# Side-chain substitutions in a minibinder against a VOC domain protein

The target is a VOC domain-containing protein from Pseudomonadota.

Target sequence: MNTATLTTQATTNQQGSQLKLDSFAHVSFPCRDLVEGRRFYVEVLGAVVRVDTPTFLSFRIAGVDLGIGTEGLAWPERVAEYPHAAFFVDAANFQAARRWLPQCGIPISEAWTRSGVEALMFFRDPSGNLIELFCKEGVPGADRLPRSGPAGHGKTVDLGKLWYDQWQLPD

Starting minibinder: GVEEKIKILKEQQKAVQEAMEKAKKMLKEAEGNSKLRSKLYDLIFELSQEEDALEYEIQYLKHDGNITEYMRKHPPF

Computed backbone of the complex, before any changes:
Amino acid sequence: MNTATLTTQATTNQQGSQLKLDSFAHVSFPCRDLVEGRRFYVEVLGAVVRVDTPTFLSFRIAGVDLGIGTEGLAWPERVAEYPHAAFFVDAANFQAARRWLPQCGIPISEAWTRSGVEALMFFRDPSGNLIELFCKEGVPGADRLPRSGPAGHGKTVDLGKLWYDQWQLPD
Amino acid sequence: GVEEKIKILKEQQKAVQEAMEKAKKMLKEAEGNSKLRSKLYDLIFELSQEEDALEYEIQYLKHDGNITEYMRKHPPF
């Protein structure tokens, strides 16, 4: 039996929801330091600044808008254990990112897989926001990566080891 | 009973695993057909989610309806 019955009573109808969403507009993350955040998103992730104010930056990155802002920021503890944003990358860029991110002083997770076809990895921005790179196929050895999830037999990804307190882009 | 329900779920999970392996084989044979490959990637992804959902359901029954600790240790990612 599918667990959909635990959380969803499918009231089957021809239309479903009456809410009509047009497209994804943006995601916003809290940011501890806008100068630091700007350097991370522009210089490490290749984002392009769209909006620049004293309390908020907006970037265009990978075809979407992403914002970082200091308003309401107070991560009094490290609480962002699951919420994340994910970007698709091809296999060449996935492998390049696994070299590039550490060169930029960014801790990365082990690569992992759900099915043995794709490869995935996590890292955090300097404010602790969790980011995933999702490669659908083509990474050599993906079939031997640890599988995630309860049906997998590999290790779970340790998201706690991705936190870091100090960051400067290495020279 | 509970153990018979678990047996049925494990059989369903095995069928999902077999479908996933078949889809992976088709993916290898679909080189050059980007539309078919895209559909196969989506199918494999959905099957992997179904496999995990079935495992959570099995564990739900094994833990008498309380899998909060299990899910914390075995997230879907």

All structures and effects described here are computed predictions, and none has been confirmed by experiment.

## 1. E57Y/K73Q

Binder E57, in helix 2, has no steady contact with the target, and K73, in helix 3, only grazes target T156. Predicted affinity is maintained, so the starting design remains the incumbent. Neither new side chain engages the target, which suggests that little is lost or gained.

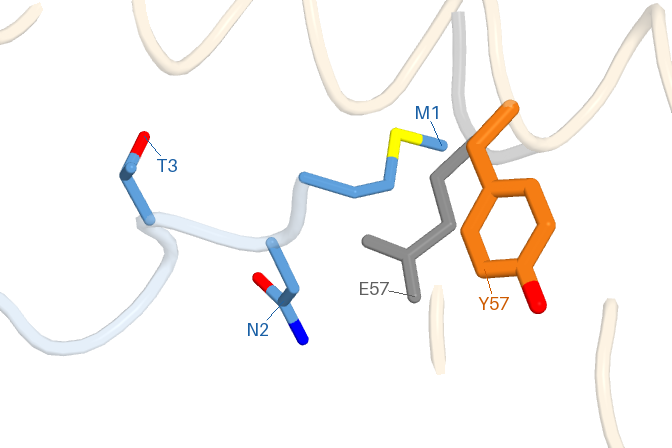
E57Y with target M1, N2 and T3, showing the old side chain in gray, the new one in orange and target residues in blue. In every panel, a dashed line is a polar contact in that particular model; the text follows the consensus of the predictions, so the two can differ.

## 2. D52N/E55R/F77S

In helix 2, binder D52 forms a salt bridge with target R114, lies against G149 and P150, and hydrogen-bonds to the A151 backbone. Binder E55 rests on target P150 and A151, and the terminal F77 nestles among target Y82, W112, F122 and L159.

According to the model, this mutant probably impairs recognition severely. It cannot be placed reliably and is dropped. Losing two acids near a target arginine could be responsible, as could losing the aromatic ring.

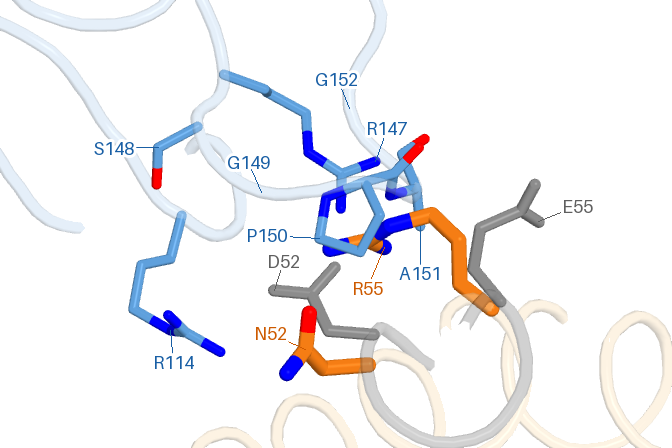
D52N and E55R, laid onto the earlier design's pose, with target R114 and R147 through G152.

## 3. E51D/D52Q/Y70I

Binder E51, in helix 2, pairs with target R147 and touches A151. Beside it, D52 pairs with target R114, while Y70 in helix 3 lies on target P150.

In this mutant, predicted binding is far weaker than in the incumbent, and no dependable arrangement emerges. Aspartate keeps the charge at 51 but shortens its reach, and glutamine removes the charge at 52, so both salt bridges may suffer.

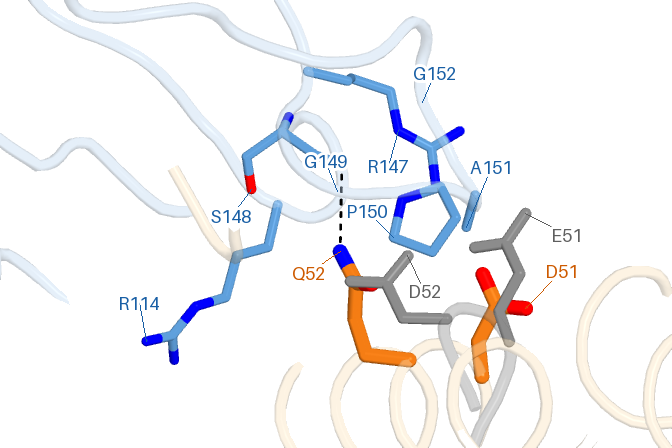
D52Q and E51D with target R114 and R147 through G152.

## 4. K24P/E51H

Binder K24, in helix 1, hydrogen-bonds to the backbone of target S115 and leans on S115 and V117. E51 is the partner of target R147.

This sequence is predicted to bind more loosely, and its placement is uncertain. Proline tends to disrupt helices and histidine cannot supply a negative charge, so either substitution could explain the loss.

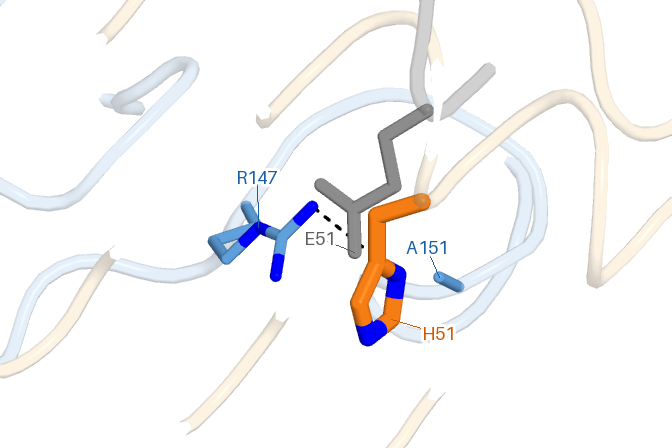
E51H with target R147 and A151.

## 5. F45Q/Y60F/P76R

In helix 2, binder F45 sits against target R114 and F134, while Y60 has no lasting contact. In the tail, the backbone of P76 hydrogen-bonds to target R114.

The computed change in binding is a decrease, with no trustworthy model of the complex. Plausibly, glutamine replaces an aromatic surface poorly, or the new arginine is repelled by target R114.

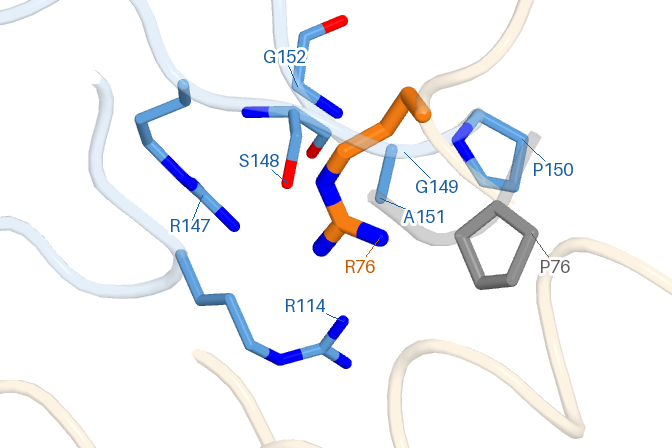
P76R, laid onto the earlier design's pose, with target R114 and R147 through G152.

## 6. D52H/L54Y/Y70R

Binder D52 links target R114 to the A151 backbone, Y70 covers target P150, and L54 in helix 2 makes no consistent contact.

With these substitutions, the binder is expected to bind much worse, and its position is unresolved. Removing an acid and adding an arginine probably suits this arginine-bearing surface badly, although no single substitution can be blamed.

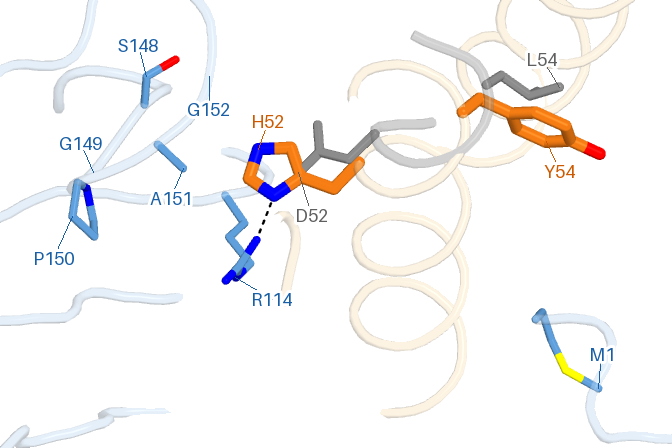
D52H and L54Y with target M1, R114 and S148 through G152.

## 7. Y56L/E57Q/Y70F

Binder Y56, in helix 2, and Y70 both rest on target P150, while E57 is free of the target. Predicted affinity holds about level, and the incumbent stays.

L56 and F70 still meet target P150. Binder F70, E55 and H74 now reach target H153, though H74 leaves P150. The proline seems to need nonpolar cover more than it needs either tyrosine hydroxyl.

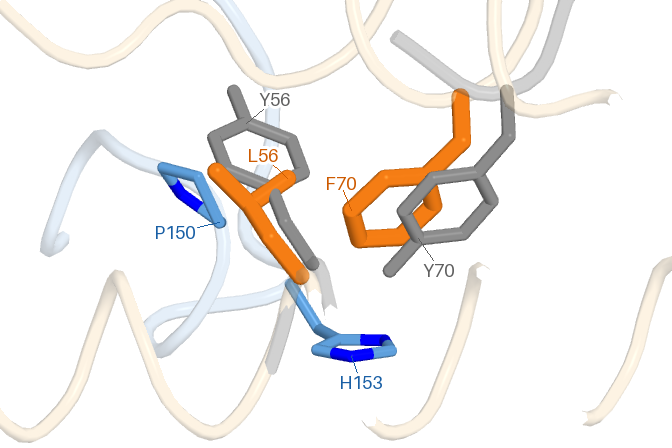
Y70F and Y56L with target P150 and H153.

## 8. E57D/F77V

Binder E57 has no regular partner, whereas F77 occupies the target pocket of Y82, W112, F122 and L159. The model suggests that recognition is probably left intact, and the incumbent is unchanged.

V77 keeps target W112 and F122 and hydrogen-bonds to R114 through its backbone. Binder P75 and P76 take over the contact with target Y82. This adjustment of the tail may compensate for the smaller side chain.

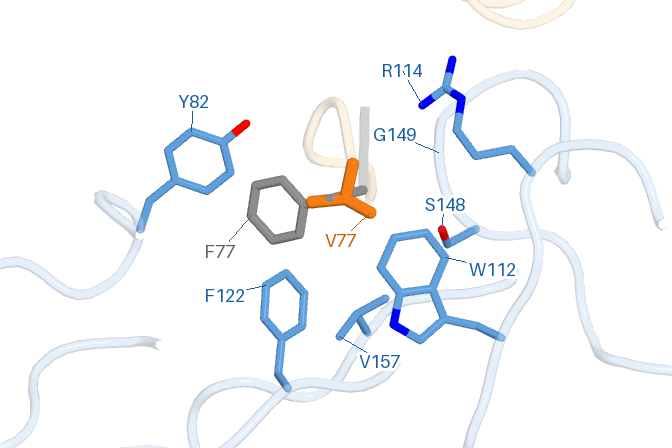
F77V with target Y82, W112, R114, F122 and V157.

## 9. E51F/L54F

Binder E51 forms the salt bridge to target R147, and L54 stays clear of the target. The modelled association is weaker than the incumbent's, with no reliable placement. As with histidine at 51, a ring is probably a poor replacement for the carboxylate, though F54 may contribute.

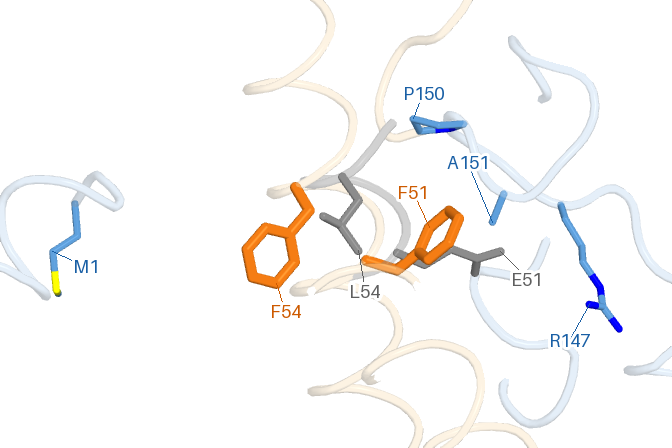
E51F and L54F with target M1, R147, P150 and A151.

## 10. E57Q/K73E

Binder E57 lacks a target partner, and K73 just brushes target T156. This sequence is predicted to bind more tightly and becomes the incumbent.

Q57 remains unengaged, but E73 makes a backbone-to-backbone hydrogen bond with target K155. Binder H74 now meets target G154, and F77 hydrogen-bonds to target T156. Replacing a positive charge near the target's lysine may help the tail settle. E57Q also appears in the neutral mutant 7, which points toward K73E without isolating it.

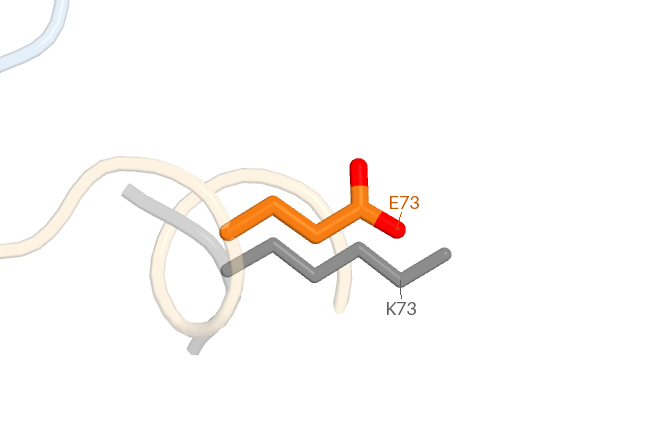
K73E, with no target residue near enough to be drawn.

## 11. Y41L/F45Y

In helix 2, binder Y41 touches target V117 and E137 and hydrogen-bonds to the latter. F45 lies against target R114, E118 and F134. Computed binding increases, and both substitutions enter the incumbent.

L41 rests on target K136 and E137, while Y45 keeps R114 and F134. Binder K24 gains contact with target S115 and binder S48 with R114, but binder L27 loses V117. The hydrogen bond from Y41 appears dispensable, yet these exchanges do not clearly explain the gain.

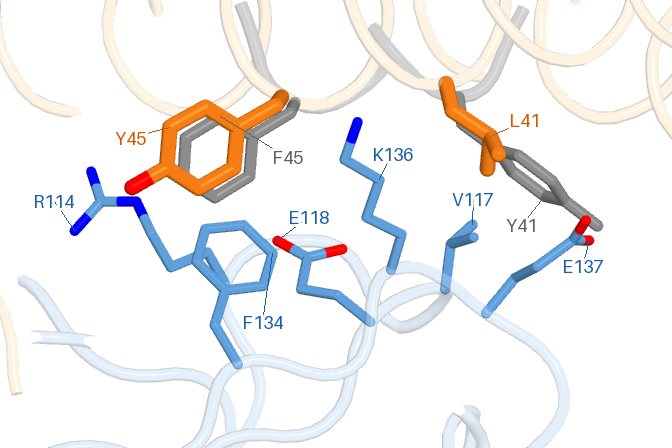
F45Y and Y41L with target R114, V117, E118, F134, K136 and E137.

## 12. Y70F/F77A

Binder Y70 lies on target P150. F77 fills its pocket and now also hydrogen-bonds through its backbone to target T156 and V157. If these substitutions are made, binding is expected to be far worse, so the incumbent stands.

The binder moves on the target. F70 keeps P150, but A77 reaches only W112 and S148, and binder E73 loses its bond to target K155. Since Y70F is tolerated in mutant 7, the likelier cause is that nothing adequately replaces the ring at 77.

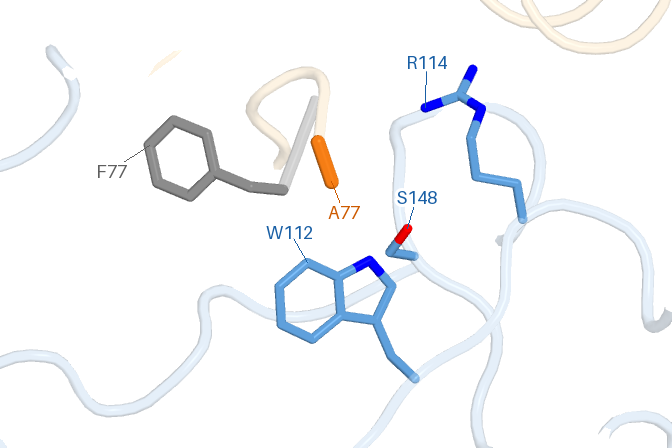
F77A, with the old binder laid onto the new pose, beside target W112, R114 and S148.

## 13. E51K/Y56F

Binder E51 pairs with target R147, and Y56 covers target P150. Predicted affinity worsens sharply, and the mutant is discarded.

K51 still touches target A151, but the salt bridge is gone, and F56 only skims P150. Binder K24 also ends up near target R147, setting like charges together. Charge reversal is the probable main cost, consistent with the other substitutions at 51.

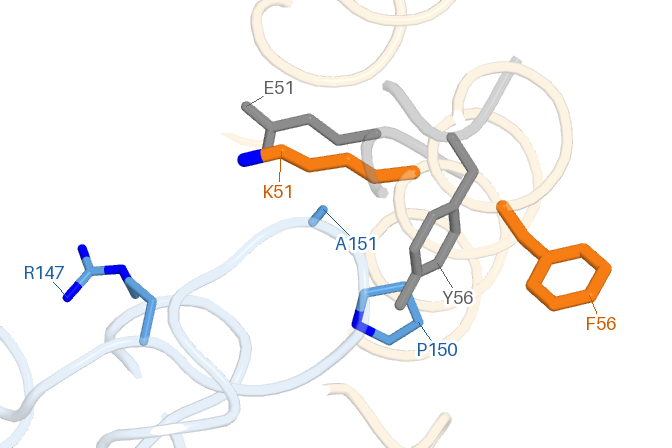
E51K and Y56F with target R147, P150 and A151.

## 14. L36K/S38K/F77A

Binder L36 and S38, early in helix 2, have no steady target contacts, while F77 holds the tail in the pocket. By the model's estimate, recognition is probably much impaired, and the incumbent is retained.

The lysines find no partners, and A77 touches only target R114. Binder E73, H74 and P75 lose their links to target K155, G154 and G149, respectively. Removing the ring here seems to loosen the whole tail.

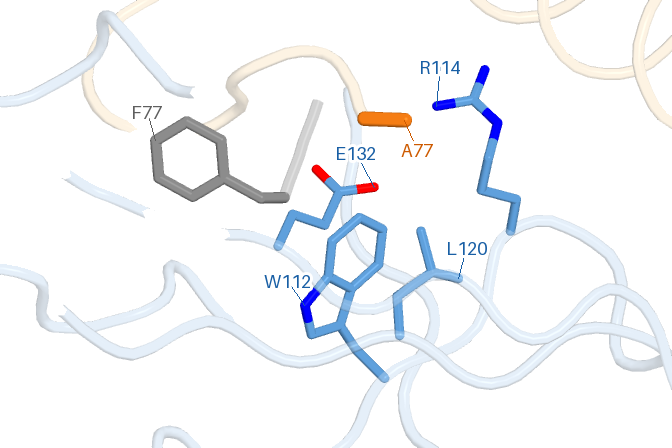
F77A, with the old binder laid onto the new pose, beside target W112, R114, L120 and E132.

## 15. D52Q/P75I

Binder D52 engages target R114 and G149 through A151. P75, in the tail, shares a backbone hydrogen bond with target G149 and touches K155. This mutant's predicted hold on the target is far weaker than the incumbent's.

The binder sits differently, with Q52 scarcely reaching target R114 and I75 moving onto F122 and V157. These new nonpolar contacts apparently cannot repay the loss of the polar links to the target loop.

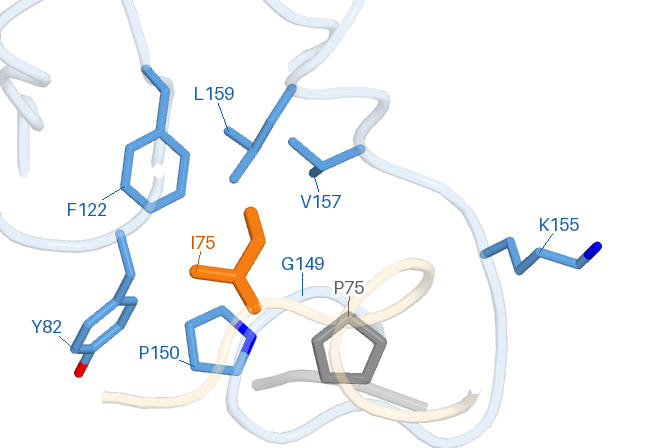
P75I with target Y82, F122, G149, P150, K155, V157 and L159.

## 16. Y56L/H63G/F77A

Binder Y56 rests on target P150, H63 lies in a loop without target contact, and F77 occupies the pocket. The sequence is predicted to bind more tightly and takes over as the incumbent.

The binder adopts a new position. L56 keeps target P150, G63 makes no contact, and A77 lies against target R114 and F134. Binder Y45 gains target F88, and binder Q49 hydrogen-bonds to R114. Given mutants 12 and 14, alanine's value evidently depends on context. A smaller residue at 56 and a more flexible loop may permit a fit that accommodates it.

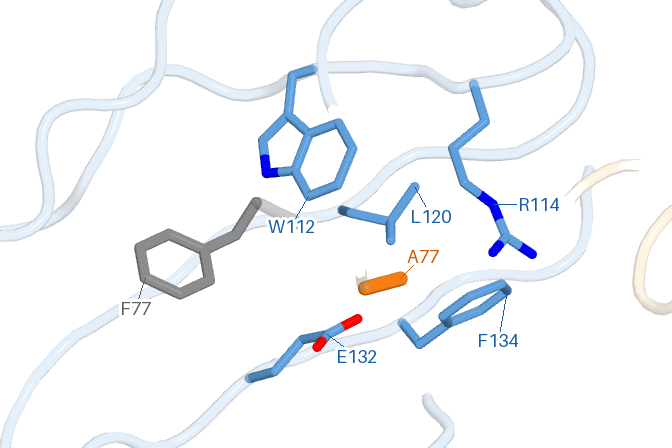
F77A, with the old binder laid onto the new pose, beside target W112, R114, L120, E132 and F134.

## 17. L9A/M20I/E73T

In helix 1, binder L9 is out of contact and M20 grazes target S115. E73 now rests on target T156. The predicted change is an increase in binding, and this mutant becomes the incumbent.

A9 and I20 behave much like their predecessors, but T73 lies against target K155 and D158. Binder R72 gains target L159 and G160, and the Y45 backbone hydrogen-bonds to target R114. A short, neutral side chain may fit better between the target's lysine and aspartate, though its effect is not isolated.

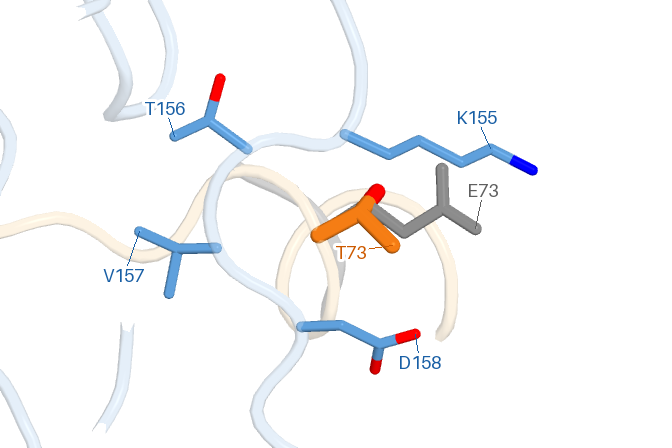
E73T with target K155, T156, V157 and D158.

## 18. T73K/A77I

Binder T73 contacts target K155 and D158, and A77 contacts target R114 and F134. With both substitutions, the binder is expected to bind far worse, and the incumbent remains.

K73 moves to target T156 and I77 to W112, while binder R72 loses its hold on target L159. Binder D52 regains a salt bridge to target R114, which is not enough. The larger side chains probably disturb the rearranged tail.

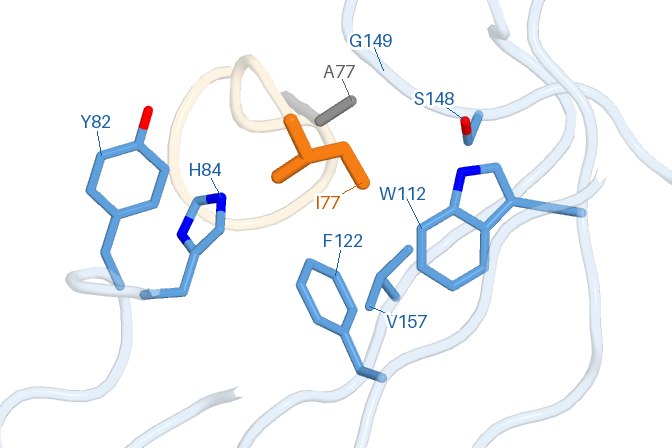
A77I with target Y82, H84, W112, F122 and V157.

## The resulting design

The best design is mutant 17, which carries L9A/M20I/Y41L/F45Y/Y56L/E57Q/H63G/K73T/F77A. It is predicted to bind far better than the starting design, and its interface is modelled with confidence.

Final sequence: GVEEKIKIAKEQQKAVQEAIEKAKKMLKEAEGNSKLRSKLLDLIYELSQEEDALELQIQYLKGDGNITEYMRTHPPA

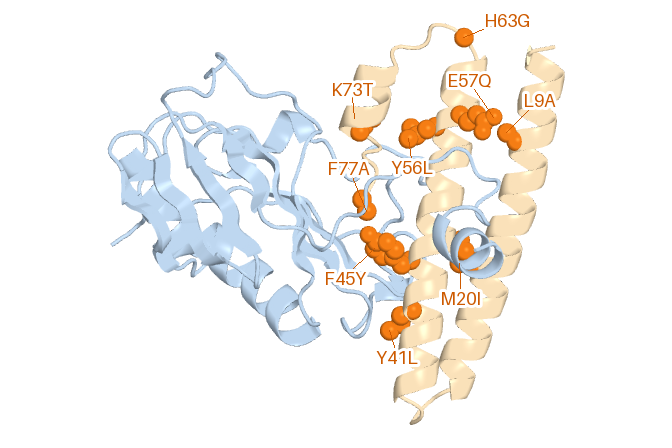
The final complex, with the target in pale blue, the binder in pale orange and the side chains that differ from the start as orange spheres.

## What the target wants

The predictions favor acids in the middle of binder helix 2. E51 pairs with target R147, and D52 hydrogen-bonds to the A151 backbone even when its salt bridge to R114 is absent. Every mutant altering either position fares worse, although each carries other substitutions too. Further salt bridges join binder R37, D42 and R72 to target E137, K136 and E81, respectively.

Nonpolar contacts complete the helical face. The models favor an aromatic residue at binder 45 against target F88 and F134, and hydrophobic side chains at 56 and 70 over target P150. Binder K24 and L27 cover target V117. Position 57 tolerates varied side chains.

The binder's end is best treated as a unit. In the favored arrangement, R72 bonds to the target L159 backbone, a small threonine occupies 73, and P75 lies among target Y82, F122, V157 and L159. Alanine at 77 is favored only in this rearranged setting, whereas the earlier one accepts phenylalanine or valine.

The predictions argue against removing the acids at 51 and 52, adding positive charge near target R114 and R147, placing proline within helix 1, and resizing the tail's side chains without regard to how the rest of the binder sits.